Researcher: What is the target, and where does the binder meet it?

Modeller: It is an S1 motif domain from the Arabidopsis thaliana rRNA biogenesis protein RRP5. The binder, a nanobody, meets a patch of strands and adjoining loops. Every structure and binding outcome here is a computational prediction, not a measurement.

Researcher: These are the sequences, numbered sequentially along each chain rather than by an antibody scheme.

Target: GDIFDEAKVVRIDKSGLLLELPSKPTPTPAYVSTYDAAGDEVTKLEKKFKEGNHIRVRVLGLKQMEGLAVGTLK

Starting nanobody: EVQLVESGGGLVQPGGSLTLSCAASGFTFSTAIMAWYRQAPGKKRELVAGVSGGGLAMYMDSVKGRFTISRDNAKNSVYLQMNSLRAEDTAVYYCAAIDVRNPDLDYWGQGTLVTVSS

Modelled complex:
């Protein structure tokens, strides 16, 4: 459950978002599904988000051996 | 039961190419995040590349431009095309799956060895 107030949007497609969490020493990649970003699976995410923007995200889990996260905007 | 089975590893010269494959079963493949990790002798296992169920790919900087991750949801398979291989790419490569609805659960394959050597 960690919250990052300034995750950077790196990629947007119909299935979700790829973000960078501002962790140290290097950013952690994070995926957010369309459902976790918008509350449905049909919202066109490019209408709500822009690459380069910073958004607030809550991490749902964390891989123990490598920094790859899954998040939600809800 | 969940299975992830890697194949395609082997011995290759520097500058060469290999394609790794991972066949998956026992879980909903089409929505899972699939990833490749690698572990060199004496080192921690590290992320190499990932791809979402919808095909959104990411790469660690050390492999960008040389490696390509892809998936075929019809065959429940994920691939890693490795080009311009270097000695530092020598490692056991692992296929991994993350269930986005249960992200504390991850699944790992047994690994396939890639050796880059003259």
């Amino acid at each position: 459950g960690d919250i990052f107030d300034e995750a950077k949007v790196v990629r947007i497609d119909k299935s979700g978002l790829l973000l960078e969490l501002p962790s140290k020493p290097t950013p952690t990649p994070a995926y957010v599904s369309t459902y976790d970003a918008a509350g449905d699976e049909v919202t066109k995410l490019e209408k709500k988000f822009k690459e380069g923007n910073h958004i607030r995200v809550r991490v749902l889990g964390l891989k123990q051996m490598e920094g790859l996260a899954v998040g939600t905007l809800k | 039961e969940v299975q992830l089975v890697e194949s395609g590893g082997g011995l290759v010269q520097p500058g060469g190419s290999l394609t790794l494959s991972c066949a998956a079963s026992g879980f909903t493949f089409s929505t899972a995040i699939m990833a490749w990790y690698r572990q060199a002798p004496g080192k921690k296992r590290e992320l190499v590349a990932g791809v979402s169920g919808g095909g959104l790919a990411m790469y660690m900087d050390s492999v960008k431009g040389r490696f390509t991750i892809s998936r075929d949801n019809a065959k429940n398979s994920v691939y890693l095309q490795m080009n311009s291989l270097r000695a530092e790419d020598t490692a056991v490569y692992y296929c991994a799956a993350i269930d986005v609805r249960n992200p504390d659960l991850d699944y790992w394959g047994q690994g396939t060895l890639v050796t880059v050597s003259s």

The starting nanobody is our incumbent, the best design so far. Its S52, in CDR2, rests against target Y31, while R101, in CDR3, has no steady partner. Does the S52G, R101G variant hold the target more tightly?

Modeller: Seemingly not; its predicted grip loosens greatly, and no reliable bound arrangement emerges. Two glycines may make the loops too flexible, though neither can be blamed alone.

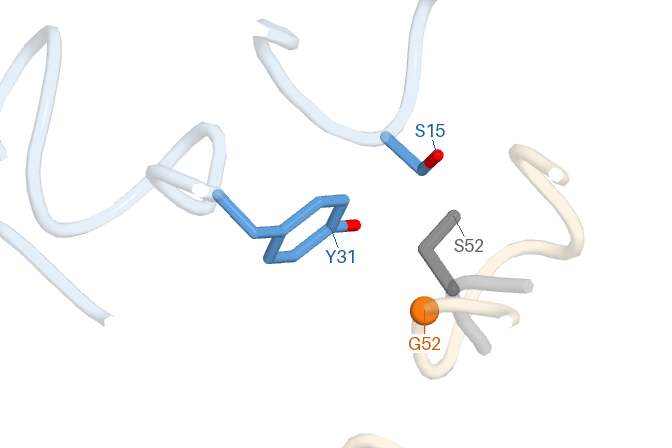
S52G near target S15 and Y31, with the old side chain gray, the new one orange and target residues blue. Here and below, any dashes link polar atoms that lie close in one sampled model; a bond that most other predictions lack is treated as absent in the text.

Researcher: Binder L56 lies against target R11, D13, L17, L18 and Y31, with a backbone hydrogen bond to Y31. Binder I98 touches target K63 and L68. Do L56V and I98W reduce affinity?

Modeller: Yes, predicted affinity falls sharply, leaving no trustworthy contacts. Valine may be too short to cover leucine's patch, or tryptophan too bulky for CDR3.

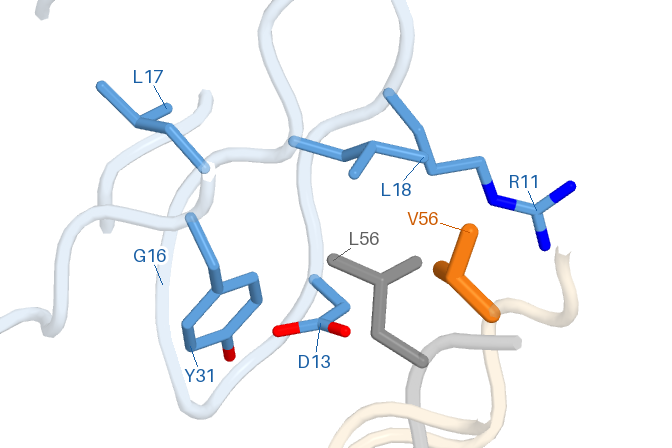
L56V among target R11, D13, L17, L18 and Y31.

Researcher: Binder I33, in CDR1, and S52 both touch target Y31. Is the I33Q, S52Q design worth pursuing?

Modeller: No, it is predicted to bind far worse, with no settled placement. Two long, polar glutamines probably fit the tyrosine ring less well than the compact originals.

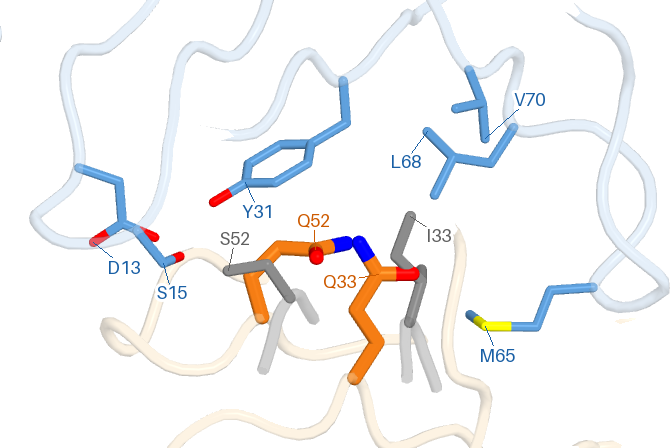
S52Q and I33Q with target S15, Y31 and L68.

Researcher: Say we engineer in S52L and M58Y. The serine meets target Y31, and the CDR2 methionine spans target L18, P29 and Y31. Gain, loss or no real change?

Modeller: A large predicted loss, and the complex becomes uncertain. Both replacements add bulk beside the same tyrosine, so crowding is plausible.

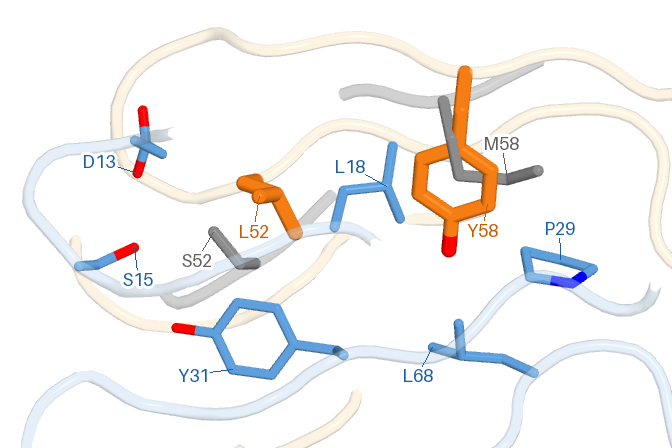
M58Y and S52L beside target L18, P29 and Y31.

Researcher: In CDR2, V51 grazes target Y31, and G54 grazes target D13 and S15. Do V51M and G54R improve complementarity?

Modeller: No, modelled binding worsens greatly. Arginine might seem a natural partner for target D13, but no dependable structure supports that pairing. The loop may need glycine to turn.

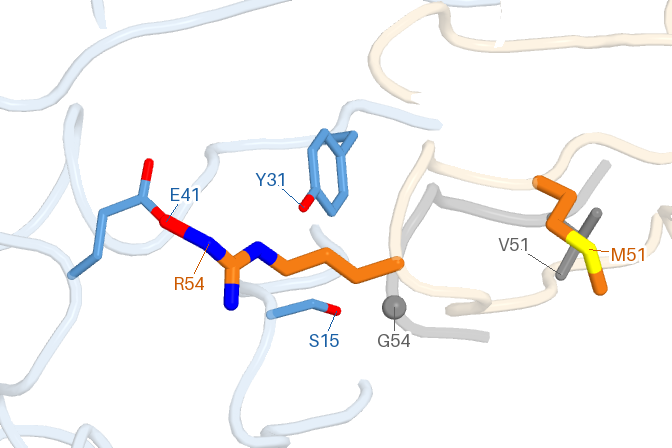
G54R and V51M with target S15, Y31 and E41.

Researcher: Binder G50 makes a backbone hydrogen bond to target Y31, which binder S52 also touches. Do G50L and S52L favour binding or disfavour it?

Modeller: They strongly disfavour it in the prediction, which finds no convincing fit. Two leucines could hold the CDR2 backbone too far from the tyrosine.

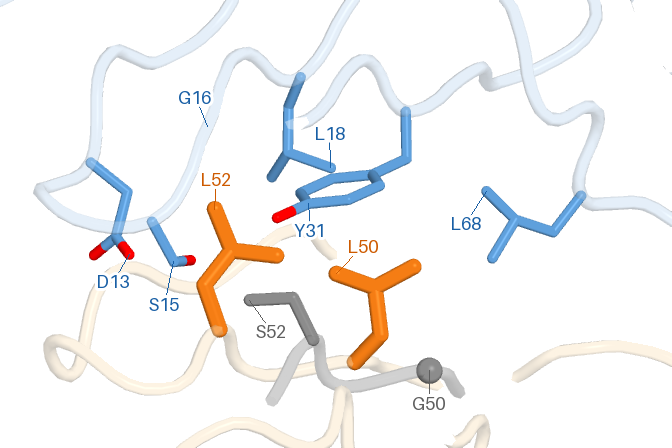
S52L and G50L near target S15, L18 and Y31.

Researcher: Take S52I, L56F and V100Y. The serine contacts target Y31, the leucine covers the strand patch, and the CDR3 valine brushes target V70. Does this design hold on more tightly?

Modeller: Seemingly not; its computed grip is far weaker and its position unresolved. All three side chains grow, perhaps beyond the available room.

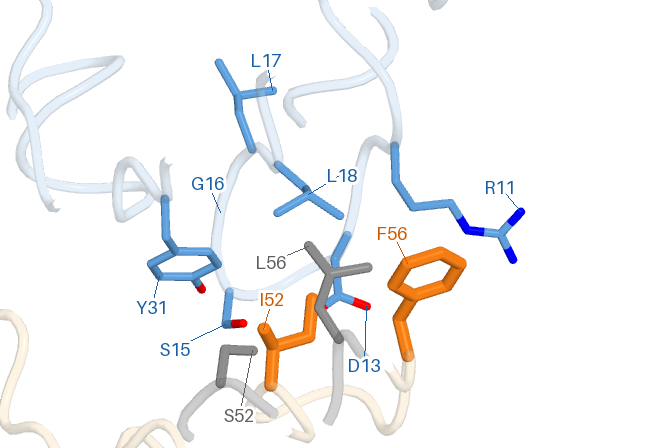
L56F and S52I with target R11, D13, L18 and Y31.

Researcher: Binder G54 only skims target D13 and S15, and binder R101 lacks a lasting contact. Do G54I and R101H reduce affinity?

Modeller: Yes, expected affinity drops steeply, with no clear docking. Such sparse original contacts don't explain it, but branched isoleucine may resist a backbone shape that glycine allows.

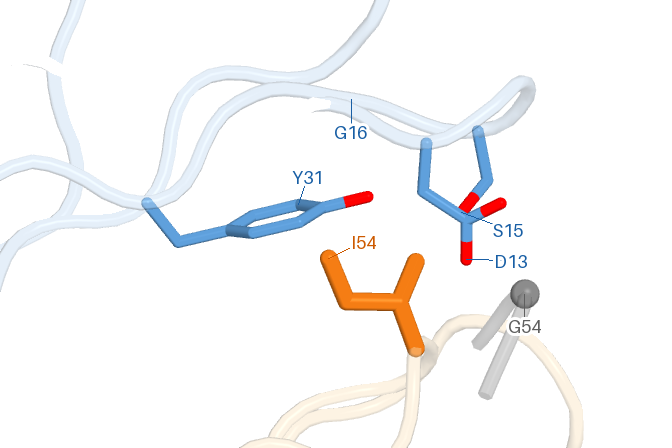
G54I near target D13, S15, G16 and Y31.

Researcher: Consider L56Q, A57V and A96I. Binder L56 covers the strand patch, A57 lightly touches target L18 and Y31, and A96, in CDR3, has no stable partner. Is this worth pursuing?

Modeller: No, it is expected to bind much worse and cannot be placed reliably. Burying a polar amide where leucine sits could be costly, though the enlarged alanine positions may contribute.

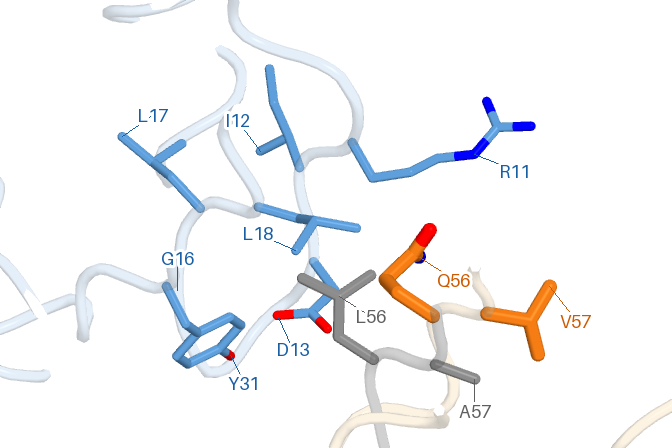
L56Q and A57V with target R11, L17, L18 and Y31.

Researcher: Suppose we introduce V51G, L56Y and D106G. The valine grazes target Y31, the leucine sits on the strands, and the CDR3 aspartate forms a salt bridge with target K63. Gain, loss or no real change?

Modeller: A heavy predicted loss, without a credible bound structure. The aspartate's charge is gone, the glycines may loosen both loops, and tyrosine may not fit leucine's space.

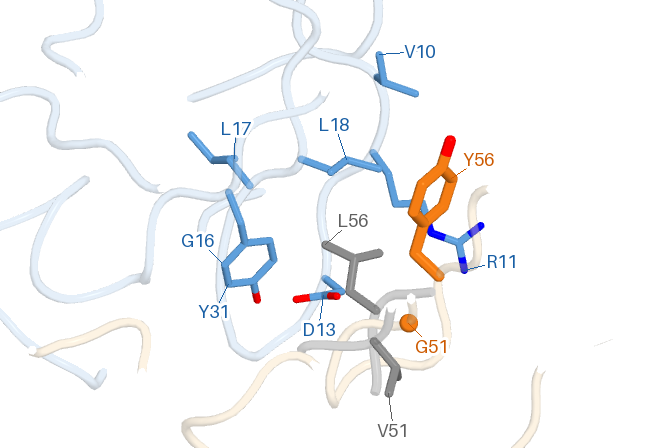
L56Y and V51G with target R11, D13, L18 and Y31.

Researcher: Binder A35, in CDR1, just reaches target L68, as binder G54 does target D13 and S15. Do A35F and G54T improve complementarity?

Modeller: No, computed binding is far worse and the interface undefined. Phenylalanine may lack room, and this is another poor design that removes the glycine at 54.

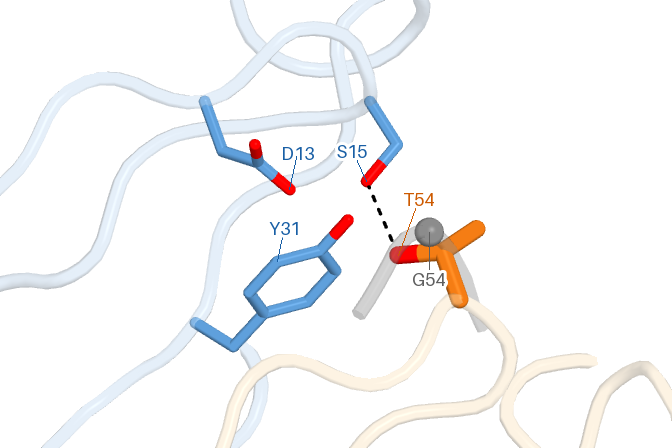
G54T beside target D13, S15 and Y31.

Researcher: What about I33Y, G54P and A97S? The isoleucine leans on target Y31, the glycine skims target D13 and S15, and the CDR3 alanine has no regular contact. Is binding favoured or disfavoured?

Modeller: Strongly disfavoured, by prediction, with no dependable geometry. Proline could distort the CDR2 turn, or the new tyrosine could crowd the target's. The starting nanobody remains the incumbent.

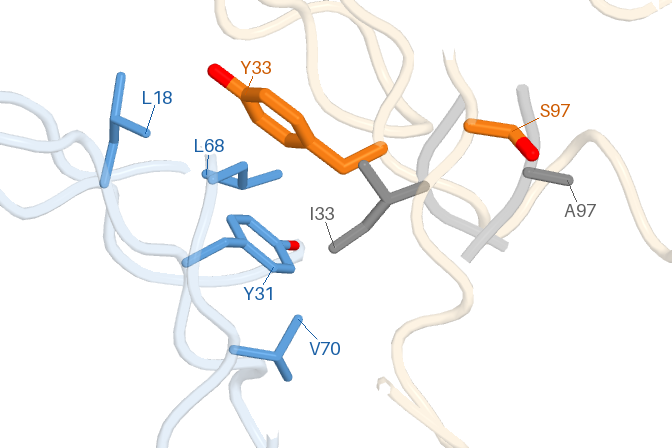
I33Y and A97S with target L18, Y31, L68 and V70.

Researcher: I33L and D106T alter the binder's contact with target Y31 and its salt bridge to target K63. Does this variant hold on more tightly?

Modeller: Seemingly not; its predicted grip stays similar, so the incumbent stands. Binder L33 touches target Y31 and L68, and T106 meets target M65. Binder S52, M58 and I98 gain contacts with target S15, L68 and M65 respectively. However, binder G50 and L56 lose their backbone bonds to target Y31, and M58 leaves target P29. These shifts may cancel, and the salt bridge appears dispensable.

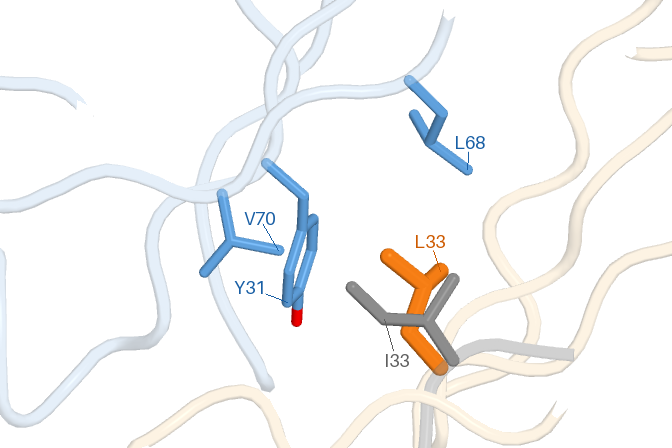
I33L with target Y31, L68 and V70.

Researcher: Binder S52 rests on target Y31, while nearby G55 has no steady partner. Do S52D and G55N reduce affinity?

Modeller: No, they raise predicted affinity, and this design becomes the incumbent. Binder D52 keeps the Y31 contact and adds a hydrogen bond to target S15. Binder N55 has no steady contact either, and D106 stops packing against target K63. A short side chain that accepts a hydrogen bond plausibly suits position 52, though the two mutations aren't separated.

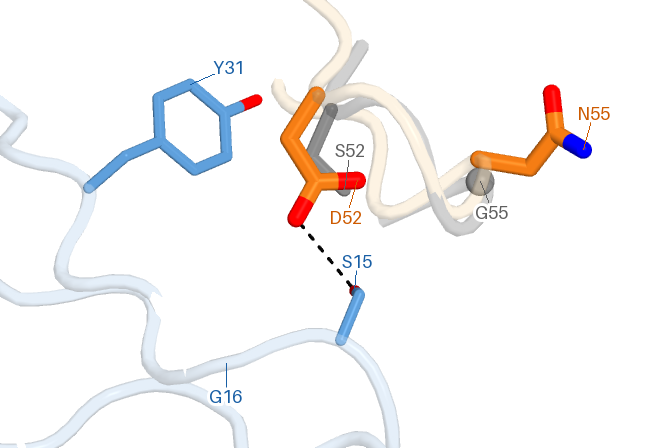
S52D and G55N near target S15, G16 and Y31.

Researcher: In this incumbent, D52 engages target S15 and Y31, and P103, in CDR3, touches target L60. Is D52N with P103L worth pursuing?

Modeller: Yes, it is predicted to bind better, and both mutations carry forward. Binder N52 keeps aspartate's contacts, L103 reaches target V70 as well as L60, and binder D104 now touches target L62. Wider hydrophobic coverage by leucine is a reasonable explanation, although the asparagine may contribute.

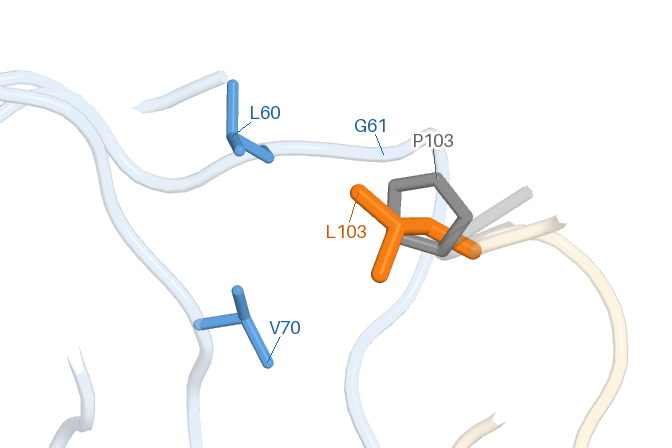
P103L beside target L60, G61 and V70.

Researcher: Say we add N52G, G54D and I98F. The asparagine engages target S15 and Y31, the glycine grazes target D13 and S15, and the isoleucine now lies against target M65, L68 and V70. Gain, loss or no real change?

Modeller: A large computed loss with no reliable placement, so the incumbent stays. Glycine cannot supply a side-chain hydrogen bond, aspartate may repel target D13, and phenylalanine may crowd the target loop.

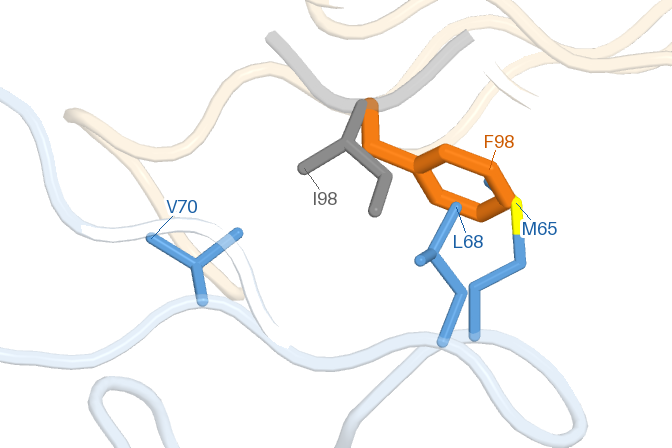
I98F, overlaid on the earlier design's pose, with target M65, L68 and V70.

Researcher: Binder G50 bonds to target Y31 through the backbone, M58 covers target L18, P29 and Y31, and I98 meets target M65, L68 and V70. Do G50E, M58I and I98T improve complementarity?

Modeller: No, modelled binding worsens severely, the arrangement is uncertain, and none is kept. Glutamate could bury a charge in a tight space, while isoleucine lacks methionine's reach. Threonine's share is unclear.

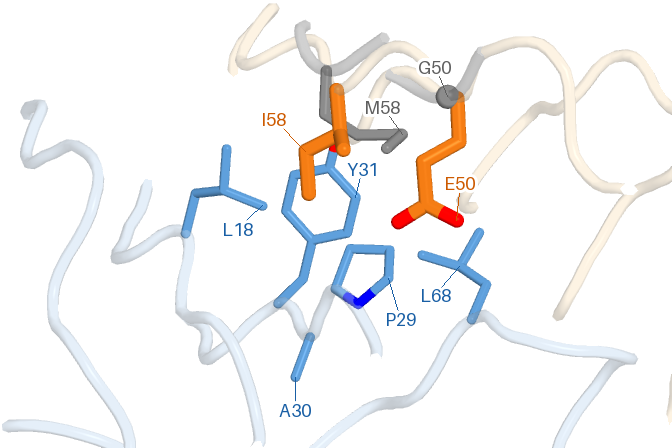
M58I and G50E, overlaid on the earlier design's pose, with target L18, P29 and Y31.

Researcher: Consider N52D, I98A and D106E. The asparagine contacts target S15 and Y31, the isoleucine target M65, L68 and V70, and the aspartate now target M65. Do they favour binding or disfavour it?

Modeller: They favour it in the prediction, giving a new incumbent. Binder D52 keeps the same partners, and A98 touches target L62 and M65. Binder E106 lies along target L62 through M65, hydrogen bonding to the backbone of K63, Q64 and M65.

Elsewhere, binder Y37 bonds to the backbone of target M65, N55 gains a backbone bond to target R11, and L56 reaches target G16. Binder Y37's packing and R45's salt bridge with target E66 are lost, as is M58's contact with target Y31. Alanine may make room for the target loop while the longer glutamate reaches its backbone, but no design isolates either effect.

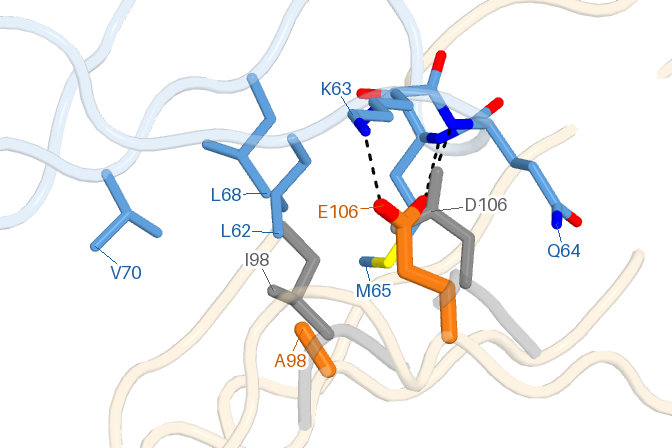
D106E and I98A with target L62, K63, Q64 and M65.

Researcher: Which design is best overall?

Modeller: That last one, which carries S52D, G55N, I98A, P103L and D106E. It is predicted to bind far better than the start, with a confidently modelled interface.

Final nanobody: EVQLVESGGGLVQPGGSLTLSCAASGFTFSTAIMAWYRQAPGKKRELVAGVDGGNLAMYMDSVKGRFTISRDNAKNSVYLQMNSLRAEDTAVYYCAAADVRNLDLEYWGQGTLVTVSS

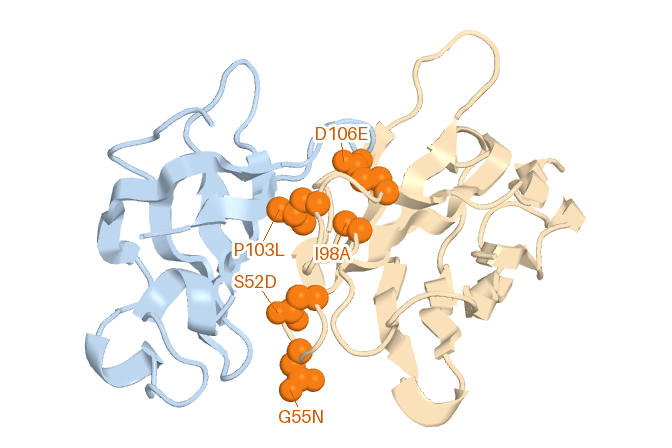
The whole final complex, with the target pale blue, the binder pale orange and side chains that differ from the start as orange spheres.

Researcher: So what does this target want from a binder?

Modeller: On the strand side, the predictions favour a CDR2 that lies close enough for backbone hydrogen bonds to target Y31 and R11. Binder L56 and M58 supply hydrophobic cover, and I33 rests against the tyrosine. Position 52 suits a short polar residue, aspartate or asparagine, that bonds to target S15.

On the loop side, they favour leucine at binder 103 against target L60 and V70, and a small alanine at 98 paired with glutamate at 106 to engage the target's backbone. The binder's framework takes part too, with Y37 and W108 against target M65, and L47 against target L68.

They disfavour designs that replace binder G50, G54, L56 or M58, put glycine, glutamine or a branched hydrophobic residue at 52, or place an aromatic ring at 98. Those mutations always come with others, so each is a caution rather than a proven cause.